Side-chain replacements in a minibinder against the RelE toxin

The starting design is a helical minibinder of 93 residues that lays its third and fourth helices against a largely helical face of its target, the addiction module toxin RelE from Desulfitobacteriaceae. The structures and all effects on binding described here are computed, not measured.

Target sequence: MRFYKGWNIIKIKYKNKKIQKQCTDYCLAKKDFGVQVAEKLFSLIEFINNACNLNDVAVIPTHHLHPLHGARNGEFSLDLGRRLGWRLIVIPLNDEGNKWDTNDISIIYKSTSVILVLEVSNHYE

Starting design: MIKIILEFIKKVRELLKKGDIDEAEKIVEELMEEFKKYANKDDEKSRGIFLMLNYIRDELKKAKKDEESKKEFMKVMAKMLMNIYRRLKKAQQ

Predicted structure:
């Protein structure tokens, strides 16, 4: 397969205007999260914008892409830099724009072309 | 010029296909220096490309230390470089 043909590229949606601005306005991200987290956030966003599917994101160990459980079922975490303690929380969406109803991570990673960004989170104390 | 940057990207992609991580990483560093000259202004889109190049350089350095599971990793890095190539070529017009 040639790289130069049309690509399926992950499209990014945002839960609300606040998170959208935080992920698209670099100056605001630096103000809200600090320079280091903002750099990692924008690098990750650029990576996702150039990825064909979530499997491309998952095969890079630095991202530590993994599902959350319990009350956060259907949500996935991505690291924003080793030892920074910040994470990007996303929901992979199926072709209908809903959470996947399968438990098969391989299907979700290979078939997701749209994600919903929920938040940039620092949950350590 | 942008032609030099595009040729560096092609060269890195070829090196990644051969599995020559050491040379690929060296050329990515040269590419980053050339891109700084090309992107003199504080441009948001140029920042995105530089951040991605810096990410690729850092991941290649890690891959040099850990020889496992290289094929999918190299394939993803080559995809990222081709996307950068396309964006730069489109901006040239």

Binder Met52, Tyr55, Val76 and Met80 gather around the target's Phe47, while binder Leu51 lies against target Glu39 and Phe42, and binder Phe73 against target Ile60. Polar links border this patch. The binder's Tyr55 and Asn83 form hydrogen bonds with the target's His63 and Asn50, respectively, and its Lys79 and Arg87 form salt bridges with the target's Asp56 and Glu46. Each candidate carries one or more binder replacements and is compared with the best design so far.

The first candidate combines K45I, R47K and K90A, and predicted binding is about the same. Of these binder residues, only Arg47 had a steady partner, the target's Tyr26. Lysine keeps its charge, but the candidate cannot be placed reliably, so the fate of that contact is unknown. The starting design is retained.

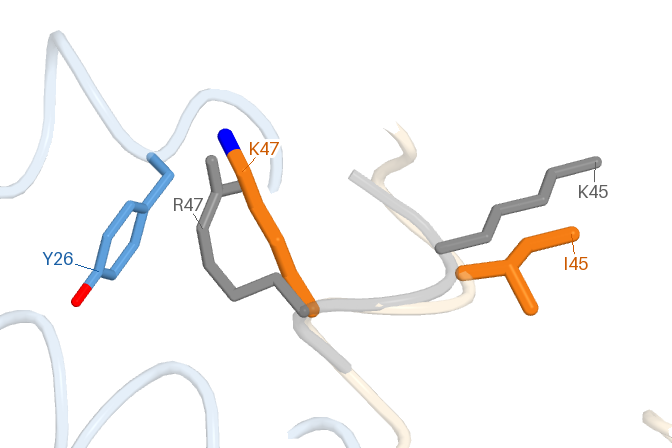
R47K and K45I near target Tyr26, overlaid on the earlier pose, with old side chains gray, new ones orange and target residues blue. Throughout, dashed lines are the polar contacts of just the one model drawn; a bond that most other predictions lack is treated as absent in the text.

G48S, in the third helix, leaves predicted binding essentially unchanged. The glycine only grazed target Glu46, whereas serine forms a hydrogen bond with it. Binder Leu51 meanwhile loses contact with target Phe42, which may offset the gain. The serine is not kept.

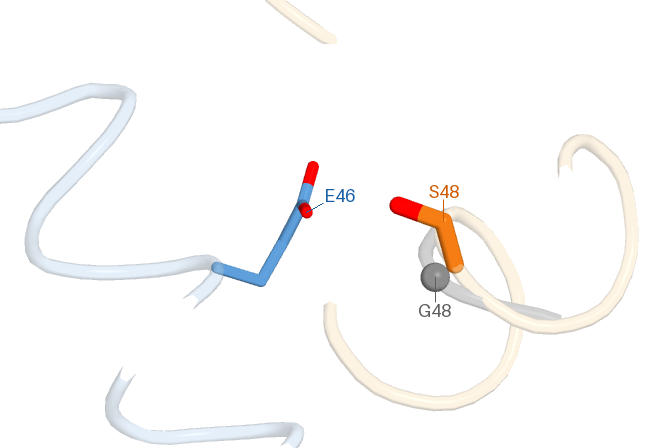
G48S beside target Glu46.

With V76Y, K79L, M80F and M82L, all in the fourth helix, predicted binding is weaker. No dependable pose emerges. Aromatic rings at binder positions 76 and 80 may crowd the target's Phe47, and leucine cannot reproduce the salt bridge to target Asp56, but these effects cannot be separated.

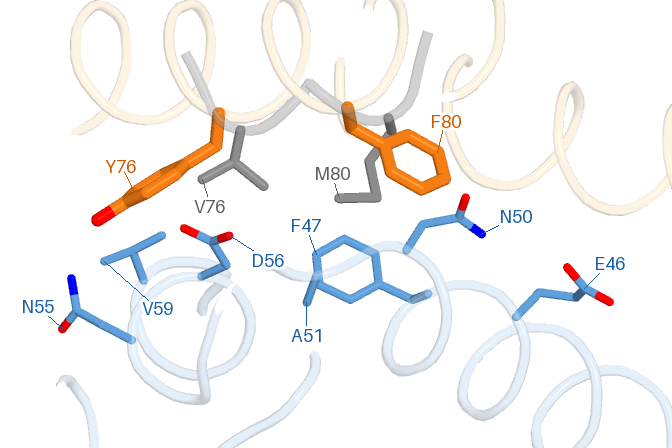
V76Y and M80F overlaid on the earlier pose, near target Phe47, Asn50 and Asp56.

Predicted binding also weakens with E44K, L51Q, V76I and K79Q. Glutamine puts a polar group where binder Leu51 met target Phe42, and removes the charge that binder Lys79 offered target Asp56. Either could matter, although the candidate's placement is too uncertain to tell.

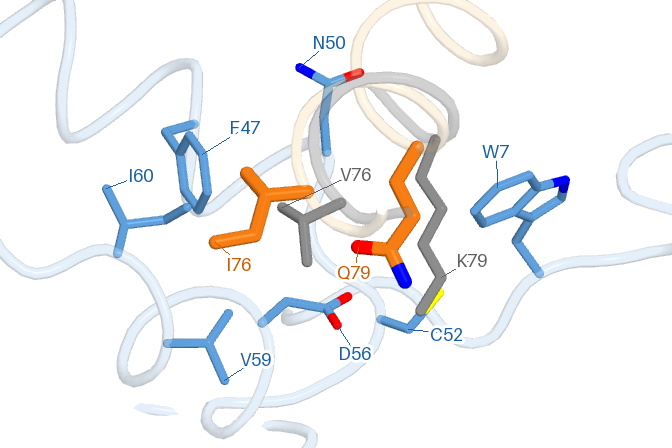
V76I and K79Q overlaid on the earlier pose, near target Phe47, Asp56 and Ile60.

Y55F, E59A, V76D and R87E together give weaker predicted binding. The first two remove the groups that bonded to target His63 and Thr62. The others bring negative charges toward target Asp56 and Glu46, so repulsion is plausible, though there is no reliable pose to confirm it.

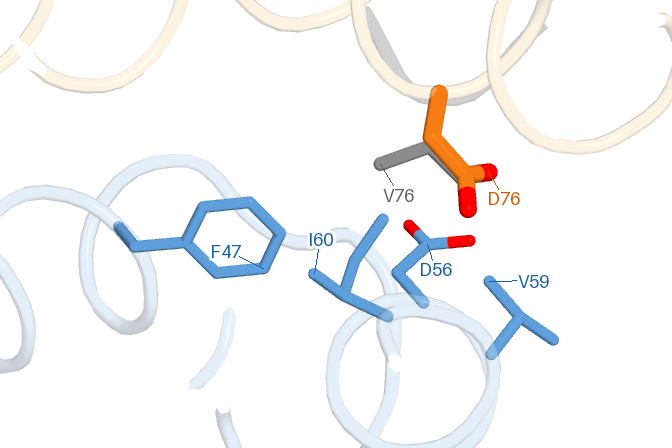
V76D overlaid on the earlier pose, among target Phe47, Asp56, Val59 and Ile60.

The next candidate carries G48Y, K79Q and M80V, and its predicted binding is weaker. It adds a large ring close to target Glu46, gives up the charge facing target Asp56 and shortens a side chain that reached target Phe47 and Asn50. Its new contacts remain unresolved.

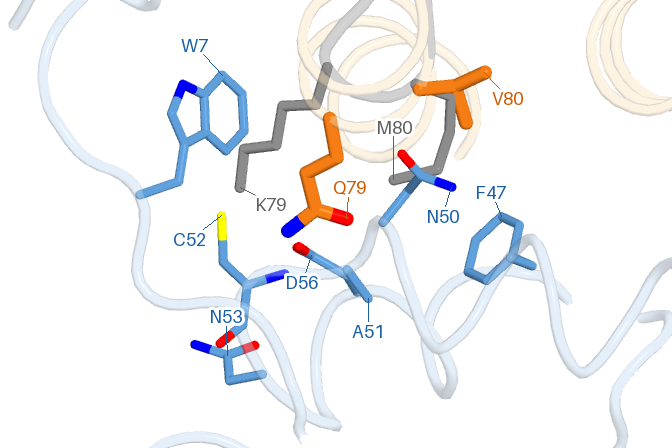
K79Q and M80V overlaid on the earlier pose, near target Phe47, Asn50 and Asp56.

For R13S, E44L, F73L and N83Q, the prediction is weaker binding. Binder Asn83 had bonded to both the backbone and the side chain of target Asn50, an arrangement that the longer glutamine might not fit. Leucine at binder position 73 also offers target Ile60 less surface. With the pose in doubt, both explanations are tentative.

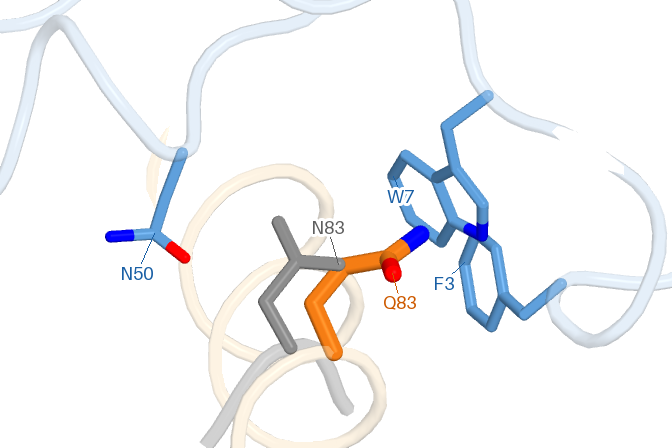
N83Q overlaid on the earlier pose, near target Phe3, Trp7 and Asn50.

V76A alone weakens predicted binding. The valine nestled against the target's Phe47, Asp56 and Ile60, and with alanine the binder no longer settles into a clear position. The two lost methyl groups probably help to fill this spot in the starting arrangement.

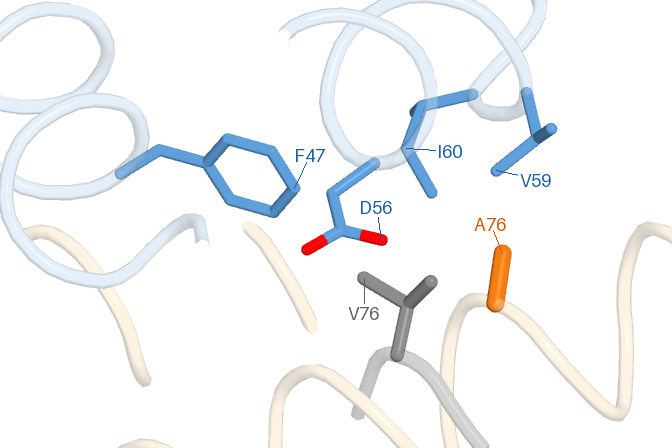
V76A among target Phe47, Asp56, Val59 and Ile60.

When G48S, V76A, M80A and M82P are combined, predicted binding stays about level. The binder, however, sits differently: its Ser48 bonds to target Asp56, its Ala80 rests on target Pro61 and its Ala76 just brushes target Thr62. Alanine at position 76 thus seems tolerable in another arrangement. The starting design remains the best design so far.

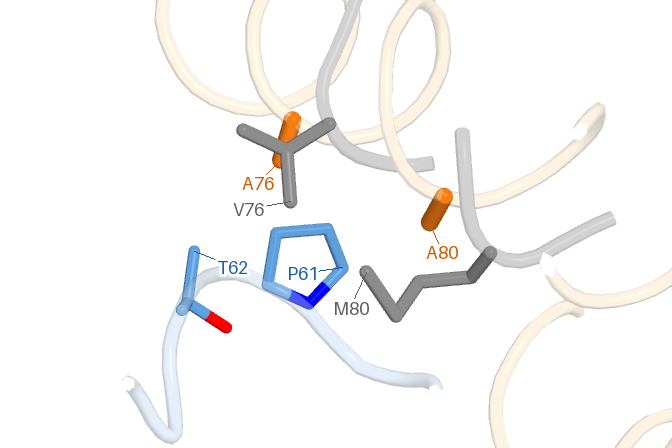
V76A and M80A near target Pro61 and Thr62, with the old binder overlaid on the new pose.

A candidate with Y55H, M77G and A78F has weaker predicted binding. Histidine offers a smaller, more polar ring where the tyrosine met target Phe47 and His63, and glycine may loosen the binder's fourth helix. No trustworthy placement is available to distinguish these possibilities.

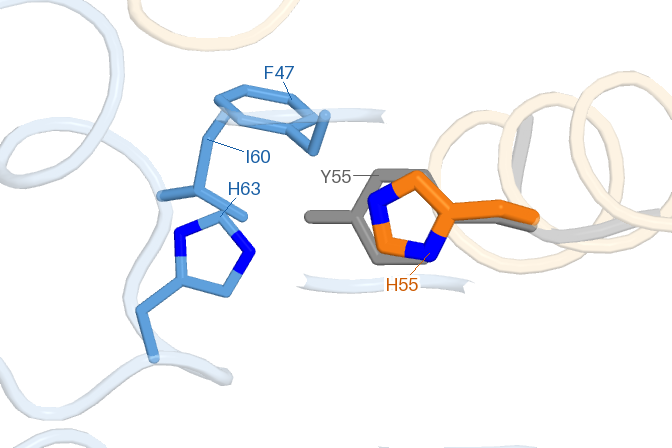
Y55H overlaid on the earlier pose, near target Phe47, Ile60 and His63.

M52Y, E59L and R86N make predicted binding weaker. A rigid ring replaces the flexible methionine against target Glu46 and Phe47, leucine cannot form a hydrogen bond with target Thr62, and asparagine may be too short to reach the backbone of target Phe3. The pose is uncertain, so the cause stays open.

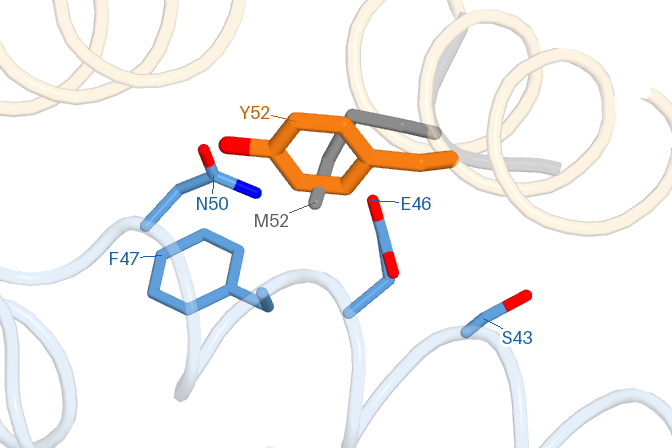
M52Y near target Ser43, Glu46, Phe47 and Asn50.

With L51W, predicted binding is much stronger. The leucine touched target Glu39 and Phe42; tryptophan keeps these partners, extends to target Tyr26 and Glu46, and forms a backbone hydrogen bond with target Ser43. The pose shifts, bringing binder Asn54 and Tyr55 to that same serine and binder Asn40 to target Tyr26, while binder Arg47 leaves the tyrosine and binder Lys62 loses its bond to target Thr62. The broad indole ring probably covers this partly aromatic surface more fully than leucine can. This candidate becomes the best design so far.

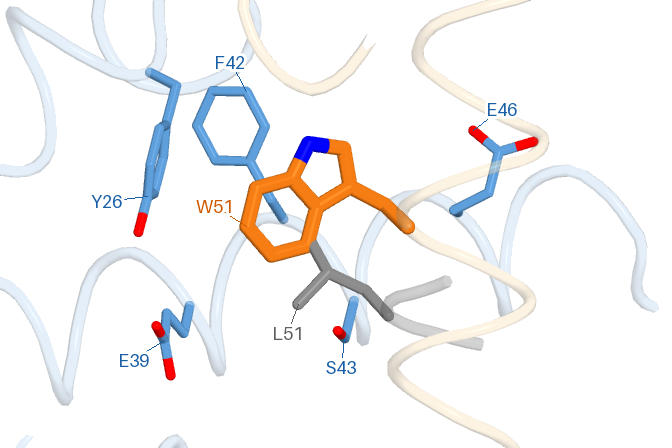
L51W against target Tyr26, Glu39, Phe42, Ser43 and Glu46.

Adding Y55F, D58P and R87E makes predicted binding much weaker. Binder Phe55 still touches target Phe47 and His63 but has no hydroxyl to bond with the histidine, and binder Glu87 loses the arginine's hydrogen bond to target Asn50. Proline in the middle of the third helix may also distort it, so the loss cannot be assigned to the hydroxyl alone.

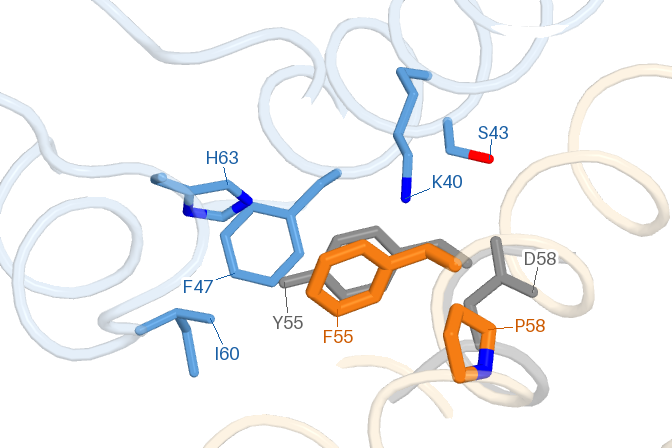
Y55F and D58P near target Lys40, Ser43, Phe47 and His63.

Much weaker predicted binding follows R47T, K79H, R86F and R87Y, which remove four positively charged side chains. Binder His79 loses the salt bridge to target Asp56 and hardly reaches target Cys52. The rings at binder positions 86 and 87 find the target's Met1, Phe3 and Tyr4, but these contacts apparently do not compensate for those lost, including the bond to target Asn50.

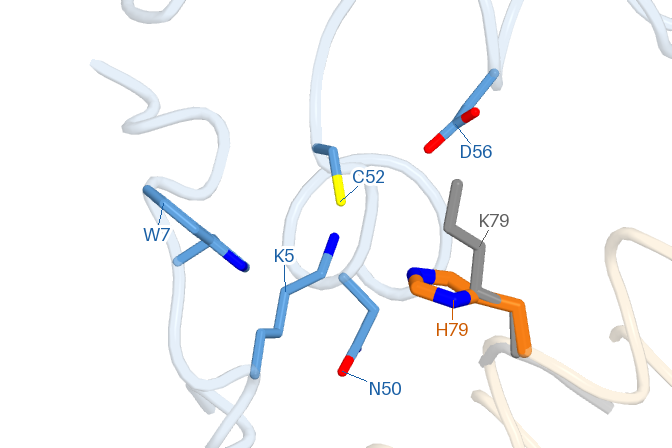
K79H near target Trp7, Cys52 and Asp56.

The combination of E44P, Y55H and V76N sharply weakens predicted binding. It alters two binder residues that lay against target Phe47, making both more polar, and introduces a proline into the third helix. The complex has no clear geometry, so poorer coverage of the target's ring is only a possible cause.

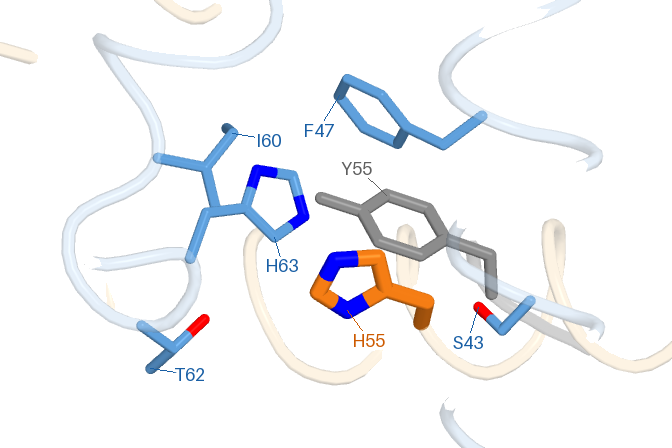
Y55H near target Ser43, Phe47 and His63.

On its own, Y55S gives weaker predicted binding. Serine bonds to the backbone of target Ser43 but reaches neither target Phe47 nor His63, and binder Met52 also loses its hold on target Glu46 and Phe47. A hydroxyl on a short side chain appears to be no substitute for the tyrosine's ring and reach.

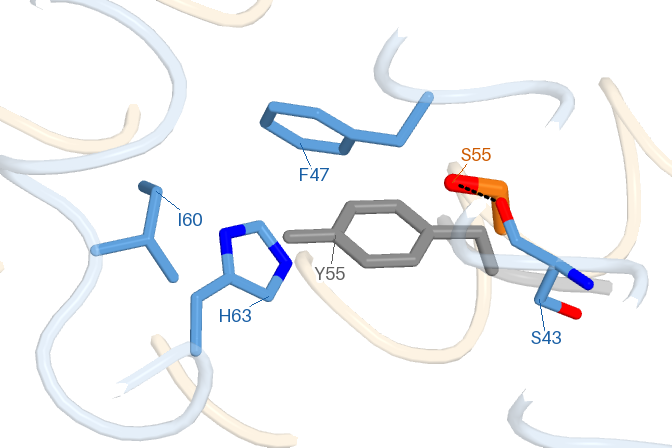
Y55S near target Ser43, Phe47, Ile60 and His63.

K79R, L81Y and M82P together yield much stronger predicted binding. Arginine preserves the salt bridge to target Asp56, while binder Tyr81 and Pro82 have no lasting contact with the target. Elsewhere, binder Glu44 bonds to target Asn49, binder Arg47 settles against target Thr24 and Phe42, and binder Lys62 moves clear of the like-charged target Lys40, although binder Trp51 and Met52 each lose a contact. This suggests a subtle reseating of the binder, for which no single replacement can be credited. All three are carried forward.

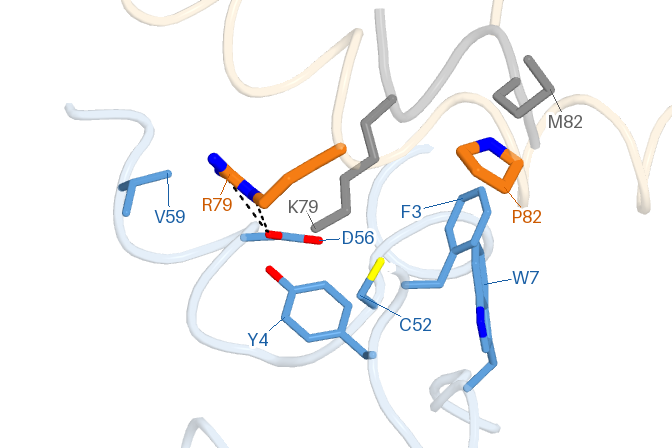
K79R and M82P near target Tyr4, Trp7, Cys52 and Asp56.

With S69A, M74A, M77L and M80A, predicted binding is stronger. Only binder Met80 had steady partners, the target's Phe47, Asn50 and Ala51, and its alanine successor merely skims the asparagine. Binder Glu59 gains a bond to target Thr62 and binder Val76 meets target Asp56, but binder Arg86 leaves target Trp7 and binder Lys62 again approaches target Lys40. These mixed changes do not clearly explain the gain. The candidate becomes the best design so far.

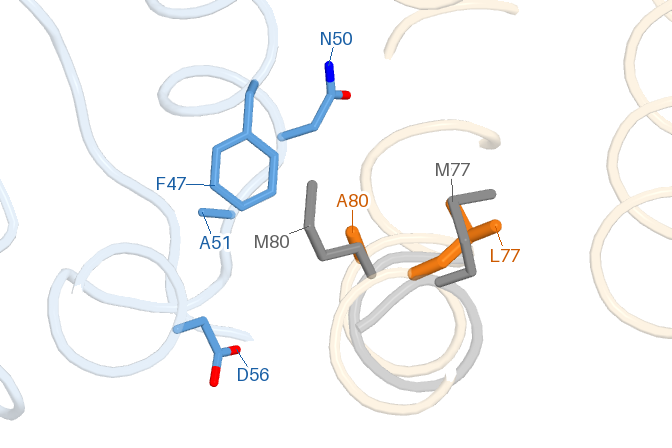
M80A and M77L near target Phe47, Asn50, Ala51 and Asp56.

N54K, D58F and F73L leave predicted binding much weaker. Binder Lys54 exchanges a hydrogen bond to target Ser43 for a salt bridge to target Glu39, while binder Phe58 lies against target Lys40 and Thr62 but forfeits the aspartate's salt bridge to that lysine. Binder Leu73 scarcely reaches target Ile60, and binder Arg47 loses target Thr24 and Phe42. The new contacts seem to be worth less than the old, and the replacements are discarded.

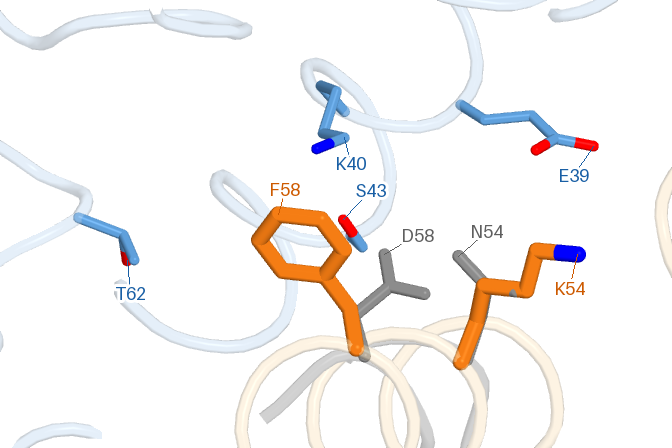
N54K and D58F near target Glu39, Lys40, Ser43 and Thr62.

The best design overall carries L51W, S69A, M74A, M77L, K79R, M80A, L81Y and M82P. Its interface is modelled with confidence, and its predicted binding is much stronger than that of the starting design.

Final design: MIKIILEFIKKVRELLKKGDIDEAEKIVEELMEEFKKYANKDDEKSRGIFWMLNYIRDELKKAKKDEEAKKEFAKVLARAYPNIYRRLKKAQQ

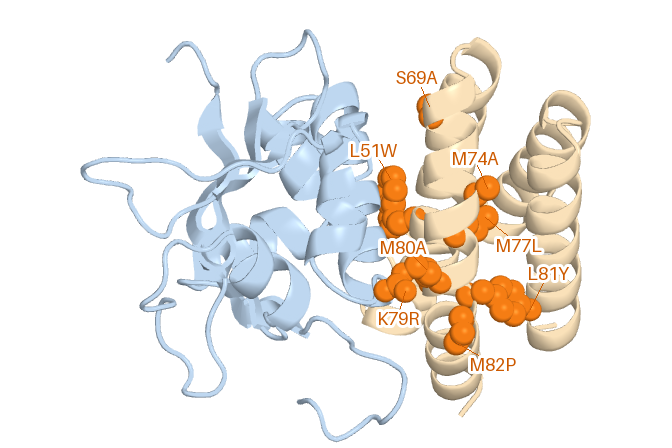
The whole final complex, with the target pale blue, the binder pale orange and the side chains that differ from the start as orange spheres.

For this target, the predictions favor a large aromatic side chain at binder position 51, where tryptophan spans the target surface from Tyr26 to Glu46. They favor tyrosine at binder position 55, covering target Phe47 and bonding to target His63, and, in this pose, valine at binder position 76 against target Phe47 and Ile60. Each of these preferences has support from a single replacement. Binder position 80, by contrast, can be as small as alanine in the final setting.

The evidence for the surrounding positions comes from combined replacements and is less direct. It favors a positive charge at binder position 79 for target Asp56, arginine at 87 near target Glu46, aspartate at 58 for target Lys40, asparagines at 54 and 83 for target Ser43 and Asn50, and phenylalanine at 73 for target Ile60. The changes to avoid, on these predictions, are shrinking binder Tyr55 or Val76, putting acidic groups beside target Glu46 or Asp56, and trading established salt bridges for nonpolar contacts. Proline appears in much weaker candidates at binder positions 44 and 58, yet is accommodated at 82, where it rests against the target's Trp7 in the final design.